# Designing a minibinder against a Prevotellaceae helicase

The target is a helicase from Prevotellaceae, possibly a single domain of it.

Target sequence: MTQADLVRLYFAKGDVYNSWSYCFNEQCPLAQECAHYLSVTYKKPEQTNGYAIYPDAYHDKKCEHFLQLRLIKMAYGFEKILDELKRKDEGSFRVHMTSYFGSNTSYYRYKLGQTGLVPEQQQYILQWCKGRGYTNMRFDRYTEEVNY

Starting binder sequence: DKELEELLEEIEEEAEKIMEAVAAFLKKNKGKYDGKKAAKLFKALRAFVQQATKDFKDDLKNAPARARGLILKNFKAMLRSAARNFVKELFSN

Computed backbone of the complex, before any changes:
Amino acid sequence: MTQADLVRLYFAKGDVYNSWSYCFNEQCPLAQECAHYLSVTYKKPEQTNGYAIYPDAYHDKKCEHFLQLRLIKMAYGFEKILDELKRKDEGSFRVHMTSYFGSNTSYYRYKLGQTGLVPEQQQYILQWCKGRGYTNMRFDRYTEEVNY
Amino acid sequence: DKELEELLEEIEEEAEKIMEAVAAFLKKNKGKYDGKKAAKLFKALRAFVQQATKDFKDDLKNAPARARGLILKNFKAMLRSAARNFVKELFSN
């Protein structure tokens, strides 16, 4: 997938915030790899003012605003994992992950798939399981999502 | 929404930190710039940061949780760029 494809998907998903900065510097060596430049095609024509990135932002072979979007494999819910745990490990898992997520409320949002797990969180959970002899665990649902 | 409240506070903190850093820079370099020019540029910077703070806080409030991280990242980049441009203009002819 190209950066242009990722920007298209991100704008189609509707995650773009109102103060998004557009960059109109087609002479920038990074332009074809920068979300701020590639997003200009999706700026609403009725938007006649707002935040912009000016050509001077590129200097010394870099830009402070340079941004690339990525496809991230998100996971949702870990009820299938809990179903595979022995009863003694379920209690330990809940206590440990409640602490990891910061609250009981957050734990349930992640468990039920209401909030997505980023790859780092997925690996944390899987490593905890691996440490107790559980391998080949899968989360309840996976999606590829455009993010930063 | 505890996460949103924390991010709104972080927006305010980042705005305050950038203004304090520029103020400290001006104090450290007193005598190396035109005072009237510095006052004019600082007033413009403050107005910009205040408006951006308001806009990005509104963006955080309207965004789904998954999009909030990028809003904060881009806000920080914008503040750093604004501070750099302030210094550049301060010492330009």
């Amino acid at each position: 997938m190209t950066q242009a494809d990722l920007v298209r998907l991100y704008f189609a998903k509707g995650d773009v915030y109102n103060s998004w900065s557009y960059c109109f510097n087609e002479q920038c060596p990074l332009a074809q790899e920068c979300a701020h430049y590639l997003s200009v095609t999706y700026k609403k024509p009725e938007q006649t003012n707002g935040y912009a990135i000016y050509p001077d932002a590129y200097h010394d072979k870099k830009c402070e605003h340079f941004l690339q979007l990525r496809l991230i494999k998100m996971a949702y819910g870990f009820e299938k994992i809990l179903d595979e745990l022995k009863r003694k490990d379920e209690g330990s898992f809940r206590v440990h992950m409640t602490s990891y997520f910061g609250s009981n409320t957050s734990y349930y949002r992640y468990k039920l798939g209401q909030t997505g797990l980023v790859p780092e969180q997925q690996q944390y959970i899987l490593q905890w399981c691996k440490g107790r002899g559980y391998t080949n665990m899968r989360f309840d649902r996976y999606t590829e999502e455009v993010n930063y | 929404d505890k996460e949103l409240e924390e991010l709104l506070e972080e927006i305010e903190e980042e705005a305050e930190k950038i203004m304090e850093a520029v103020a400290a820079f001006l104090k450290k370099n007193k005598g190396k710039y035109d005072g009237k020019k510095a006052a004019k540029l600082f007033k413009a910077l403050r107005a910009f940061v205040q408006q951006a703070t308001k806009d990005f806080k509104d963006d955080l409030k309207n965004a789904p949780a998954r999009a909030r991280g990028l809003i904060l990242k881009n806000f920080k980049a914008m503040l750093r760029s604004a501070a750099r441009n302030f210094v550049k203009e301060l010492f330009s002819n």

Every structure and every verdict on binding here comes from computation, not from experiment.

## 1. What do R66H and I71R do to the starting binder?

Together they bring a large predicted loss, and the design cannot be placed reliably on the target. The binder's R66 originally forms a salt bridge with target D15, while I71 rests against target Y17. Histidine is shorter and mostly uncharged, and arginine puts a charge at a hydrophobic contact, so either replacement could be responsible.

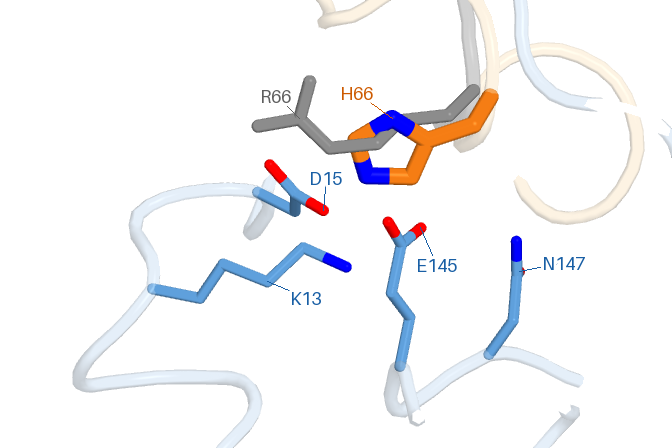
R66H laid onto the earlier pose near target K13, D15, E145 and N147, with the old side chain gray, the new one orange and target residues blue. Throughout, dashed lines are the polar contacts of just the one model drawn; the discussion ignores those that don't recur across predictions.

## 2. How does the binder fare with I71Q and K73V?

This pair is expected to reduce affinity sharply, and its docking is uncertain. In the starting design, I71 and K73, both on helix 3, lie against target Y17 and Y148 respectively. Glutamine is more polar than isoleucine and valine lacks lysine's reach, so both aromatic contacts may suffer.

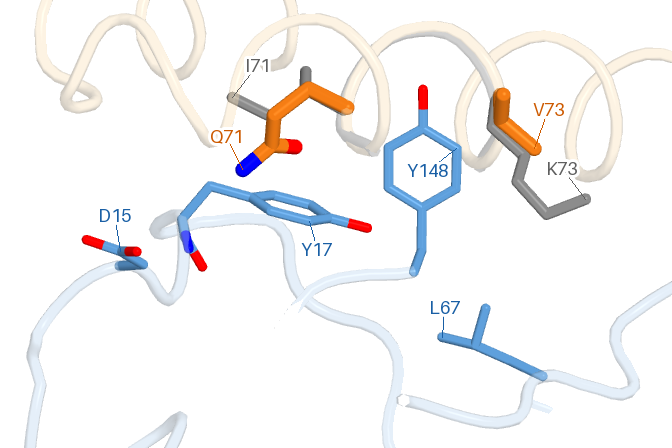
I71Q and K73V laid onto the earlier pose near target D15, Y17, L67 and Y148.

## 3. What follows from K2E and G69R?

The result is a predicted gain, and this design becomes the running best. G69 on helix 3 only grazes target Y148, whereas arginine supplies a long side chain to lay against the ring. On helix 1, E2 brushes target T105 and R109, where K2 had no lasting contact. Binder R84 loses its salt bridge to target E64. The Y148 contact is a plausible cause of the gain, though neither replacement is tested alone.

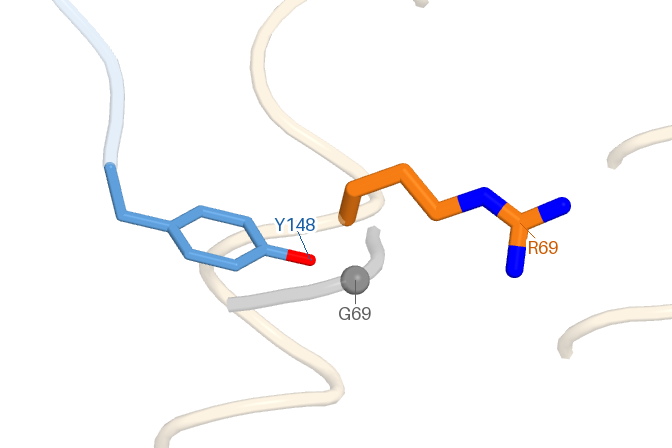
G69R beside target Y148.

## 4. Do F48L and K88R make a difference?

Predicted affinity stays about level, and neither is kept. The smaller L48 gives up phenylalanine's contact with target Y51. R88, unlike the lysine, hydrogen-bonds to the backbone of target D56 and meets target H59, which binder R84 leaves. These changes may cancel, or each may matter little.

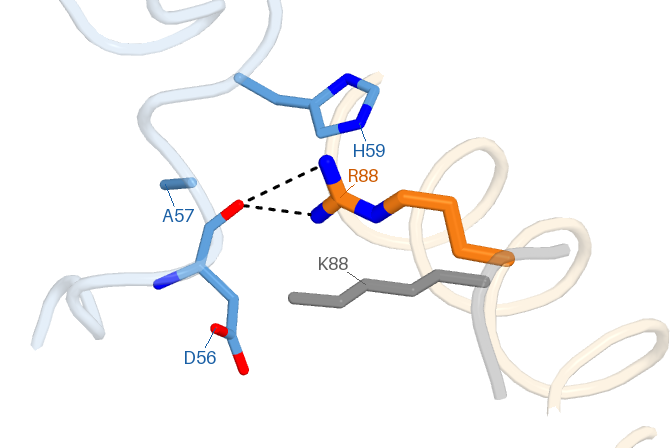
K88R with target D56, A57 and H59.

## 5. What happens with E2A and A52I?

They are expected to enhance affinity, and both enter the running best. On helix 2, A52 hardly reaches target Y51, but the larger, hydrophobic isoleucine sits against its ring, while binder F48 loses contact with it. A2 settles against target R109, which E2 only skimmed. Better coverage of Y51 may help, but the credit cannot be divided.

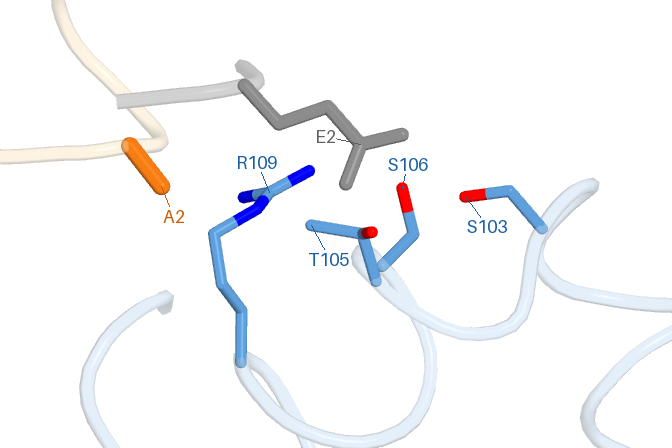
E2A near target S103, T105, S106 and R109.

## 6. Where do D55A and R69Q lead?

They lead to a large predicted loss, with no dependable model of the complex. In the running best, D55 hydrogen-bonds to target Y51, which alanine's side chain cannot do. R69 lies against target V118 and Y148 and hydrogen-bonds to N147, contacts that a shorter glutamine may struggle to keep.

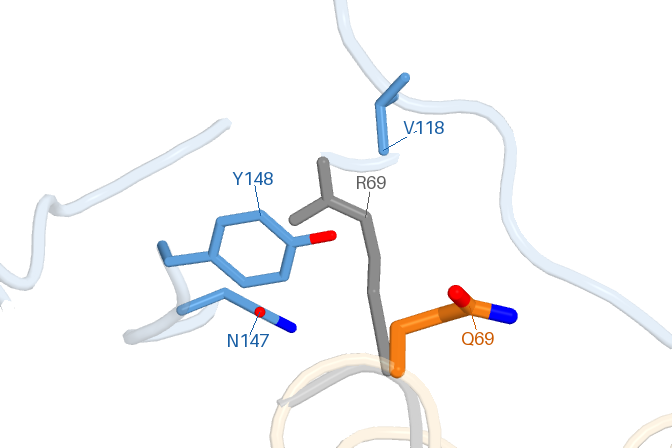
R69Q laid onto the earlier pose near target V118, N147 and Y148.

## 7. What does N74D do on its own?

It gives a predicted gain and joins the running best. N74 on helix 3 touches and hydrogen-bonds to target Y17. Aspartate keeps that arrangement and adds a hydrogen bond to target H36, while binder M78 and R80 gain contacts with target H65 and E64. With nearly the same shape as asparagine, the charged side chain probably serves as a better acceptor for this tyrosine and histidine.

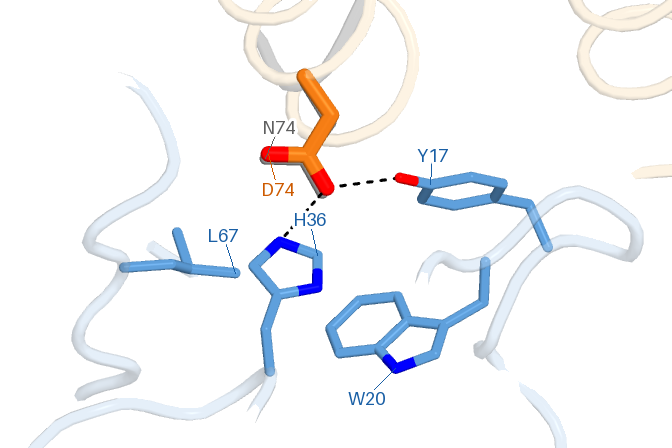
N74D among target Y17, W20, H36 and L67.

## 8. How do D55E and I71V compare with the running best?

They are expected to reduce affinity. The longer E55 still hydrogen-bonds to target Y51, and the smaller V71 still meets target Y17, so the local contacts do not explain the loss. Elsewhere, binder Q51 gains a hydrogen bond to target Y51, but E3 loses its bond to target T115 and R69 leaves target V118, which may reflect a shift in seating.

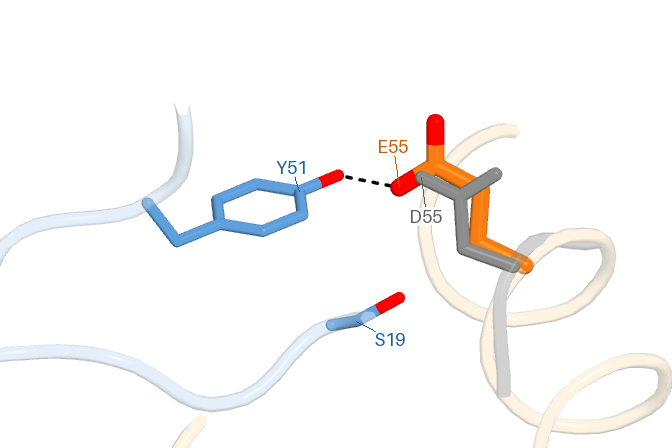
D55E beside target S19 and Y51.

## 9. What comes of E3D and D55N?

A predicted loss follows. D3 preserves glutamate's contacts with target R109 and T115. N55 keeps the hydrogen bond to target Y51 but no longer nestles against it. Binder D59 gains contact with target N18, while R69 and S81 part from target V118 and E64. Looser packing may account for the result.

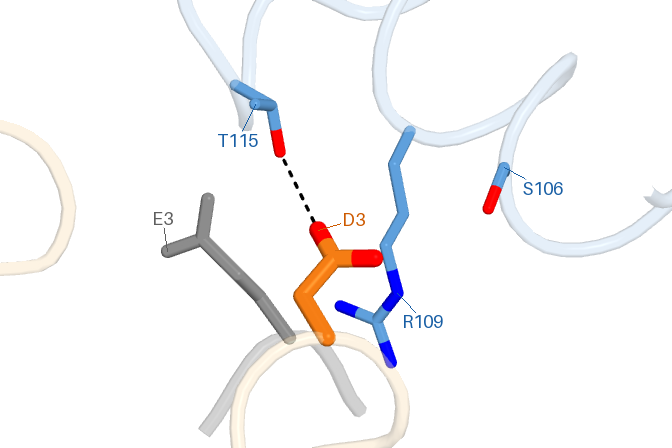
E3D near target S106, R109 and T115.

## 10. What is the effect of L70E and K88H?

Predicted affinity falls steeply, and the binder's position becomes uncertain. L70 sits in a hydrophobic patch formed by target Y10, L67 and Y148, whereas K88 scarcely meets target D56. Burying a charge is costly, which makes E70 the likelier cause, although it is not tested alone.

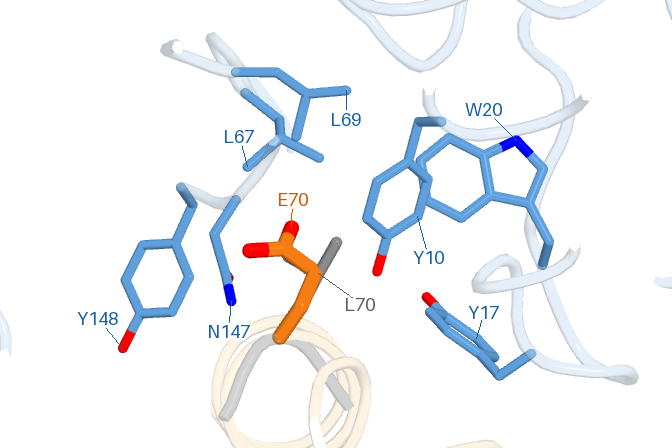
L70E laid onto the earlier pose among target Y10, Y17, W20, L67, L69, N147 and Y148.

## 11. How does the design respond to R66K and A77H?

The pair is expected to reduce affinity greatly, and no trustworthy pose emerges. Lysine keeps the positive charge of R66 but lacks the flat, branched tip that can pair with target D15. A77 lies at the edge of target E64 and H65, where a bulky histidine might crowd the interface.

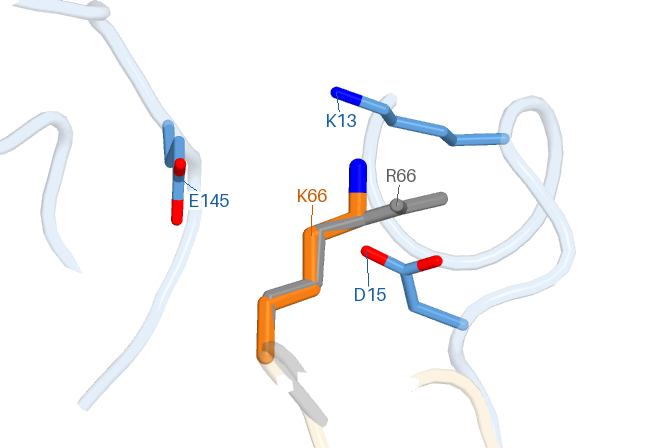
R66K laid onto the earlier pose near target K13, D15 and E145.

## 12. What do A2L and R66N bring?

They bring a predicted loss. N66 retains the backbone hydrogen bond to target N147 but trades the D15 salt bridge for a hydrogen bond to target E145. L2 meets target S103, whereas A2 lay loosely by T105 and R109, and binder A77 gains contact with target H65. On helix 1, E3 loses target R109 and T115, and E6 loses its salt bridge to R109. These lost links probably outweigh the new ones.

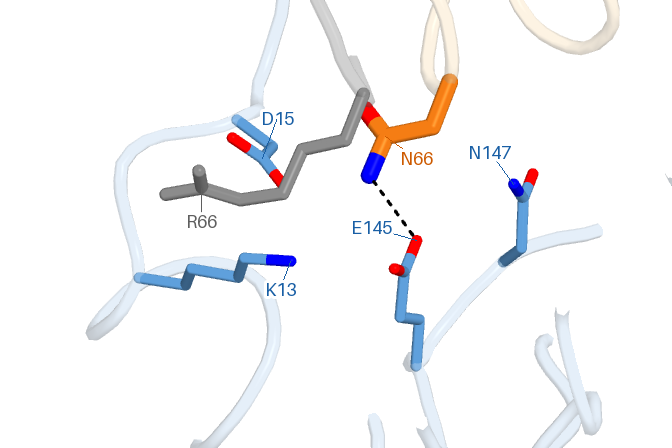
R66N with target K13, D15, E145 and N147.

## 13. What happens with R66Q alone?

The outcome is a large predicted loss. Q66 keeps the backbone bond to target N147 and reaches target M74 and E145, but abandons D15. The same helix 1 contacts disappear, while binder F48 and D59 gain contacts with target Y51 and N18. This lone replacement suggests that arginine's pairing with D15 helps seat the whole binder, despite the like charge of target K13 nearby.

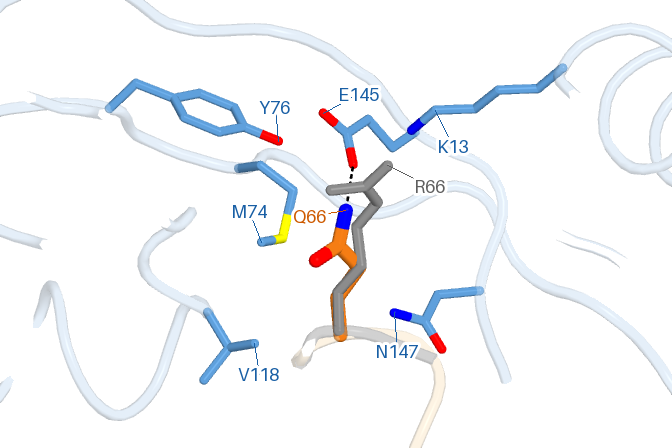
R66Q, with the old binder laid onto the new pose, near target K13, M74, Y76, V118, E145 and N147.

## 14. How do E6Q and L70F play out?

They are expected to reduce affinity severely, leaving the binding mode in doubt. E6 hydrogen-bonds to target S106 and forms a salt bridge with R109, an ionic link that neutral glutamine cannot make. F70 remains hydrophobic but may be too bulky for leucine's place among target Y10, L67 and Y148.

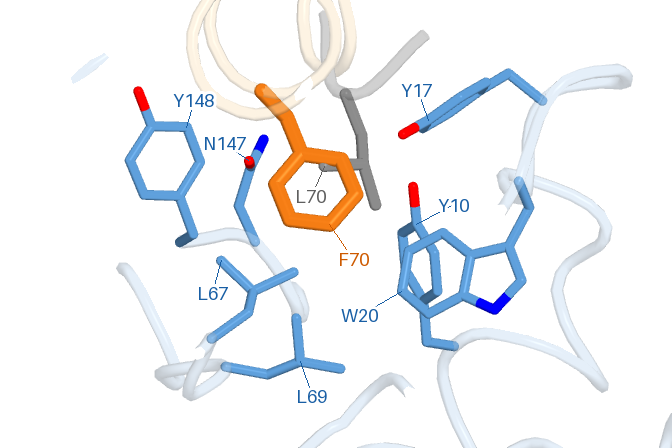
L70F among target Y10, Y17, W20, L67, L69, N147 and Y148.

## 15. What results from I52L and D55L?

This design shows a predicted loss. L52 fails to hold isoleucine's contact with target Y51, perhaps because it branches differently. L55 lies against target S19 and Y51 but cannot supply aspartate's hydrogen bond. Binder R84 gains a bond to the backbone of target D56, while helix 1 loses its links to target R109 and T115.

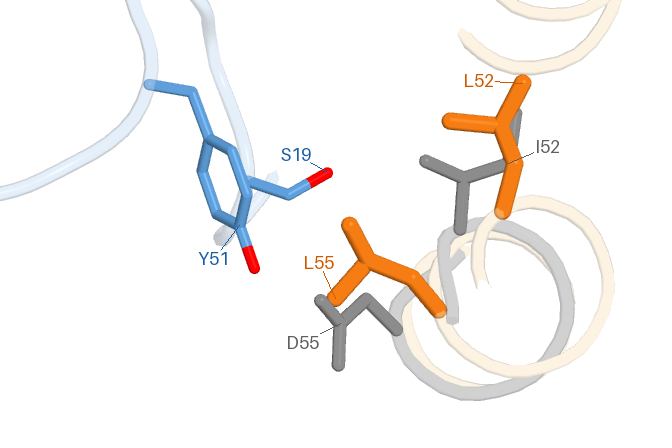
I52L and D55L beside target S19 and Y51.

## 16. Do F56Y and R80K alter the prediction?

Affinity is expected to stay much the same, so the running best stands. Y56 meets target Y17 and S19 just as phenylalanine does, and its hydroxyl adds no bond to the target. K80 still touches target E64 but loses arginine's salt bridge, apparently at little cost.

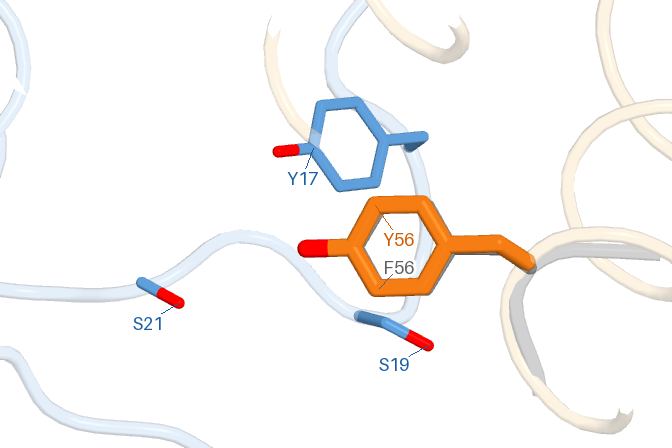
F56Y with target Y17, S19 and S21.

## 17. What about R80K with R84N?

There is no appreciable predicted change, and neither is adopted. Here K80 does keep the salt bridge to target E64, while the short, neutral N84 gives up its own and only grazes that residue. The bridge from position 84 therefore seems dispensable in this setting.

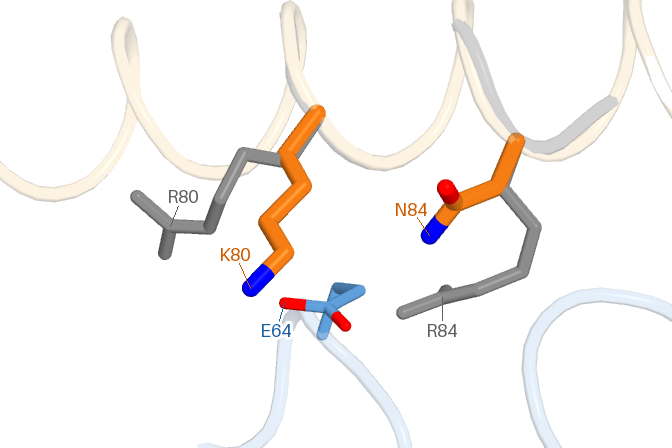
R80K and R84N beside target E64.

## What does this target want from a binder?

The best overall is design 7, which carries K2A, A52I, G69R and N74D. It has a confidently modelled interface and a large predicted gain over the start.

Final binder sequence: DAELEELLEEIEEEAEKIMEAVAAFLKKNKGKYDGKKAAKLFKALRAFVQQITKDFKDDLKNAPARARRLILKDFKAMLRSAARNFVKELFSN

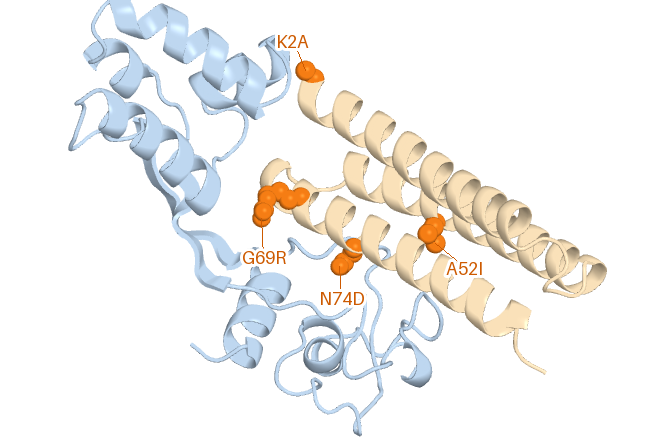
The whole final complex, with the target pale blue, the binder pale orange and side chains that differ from the start as orange spheres.

The predictions favor an interface centered on binder helix 3. The clearest evidence, from single replacements, supports arginine at 66 facing target D15 and aspartate at 74 between target Y17 and H36. Paired replacements suggest a long arginine at 69 along target Y148, leucine at 70 in the hydrophobic patch and isoleucine at 71 against Y17.

On helix 2, the models favor I52 and a short, acidic D55 at target Y51, with either phenylalanine or tyrosine at 56. Binder D59 bonds to target S19 but is never varied. On helix 1, E3 and E6 engage target T115, S106 and R109, and several designs with predicted losses shed their links to T115 or R109.

Binder positions 48, 80, 84 and 88 appear more forgiving. The predictions argue against replacing R66, putting charge or extra bulk at 70, making 71 polar or exchanging D55, although only the warning about R66 is backed by a replacement tested alone.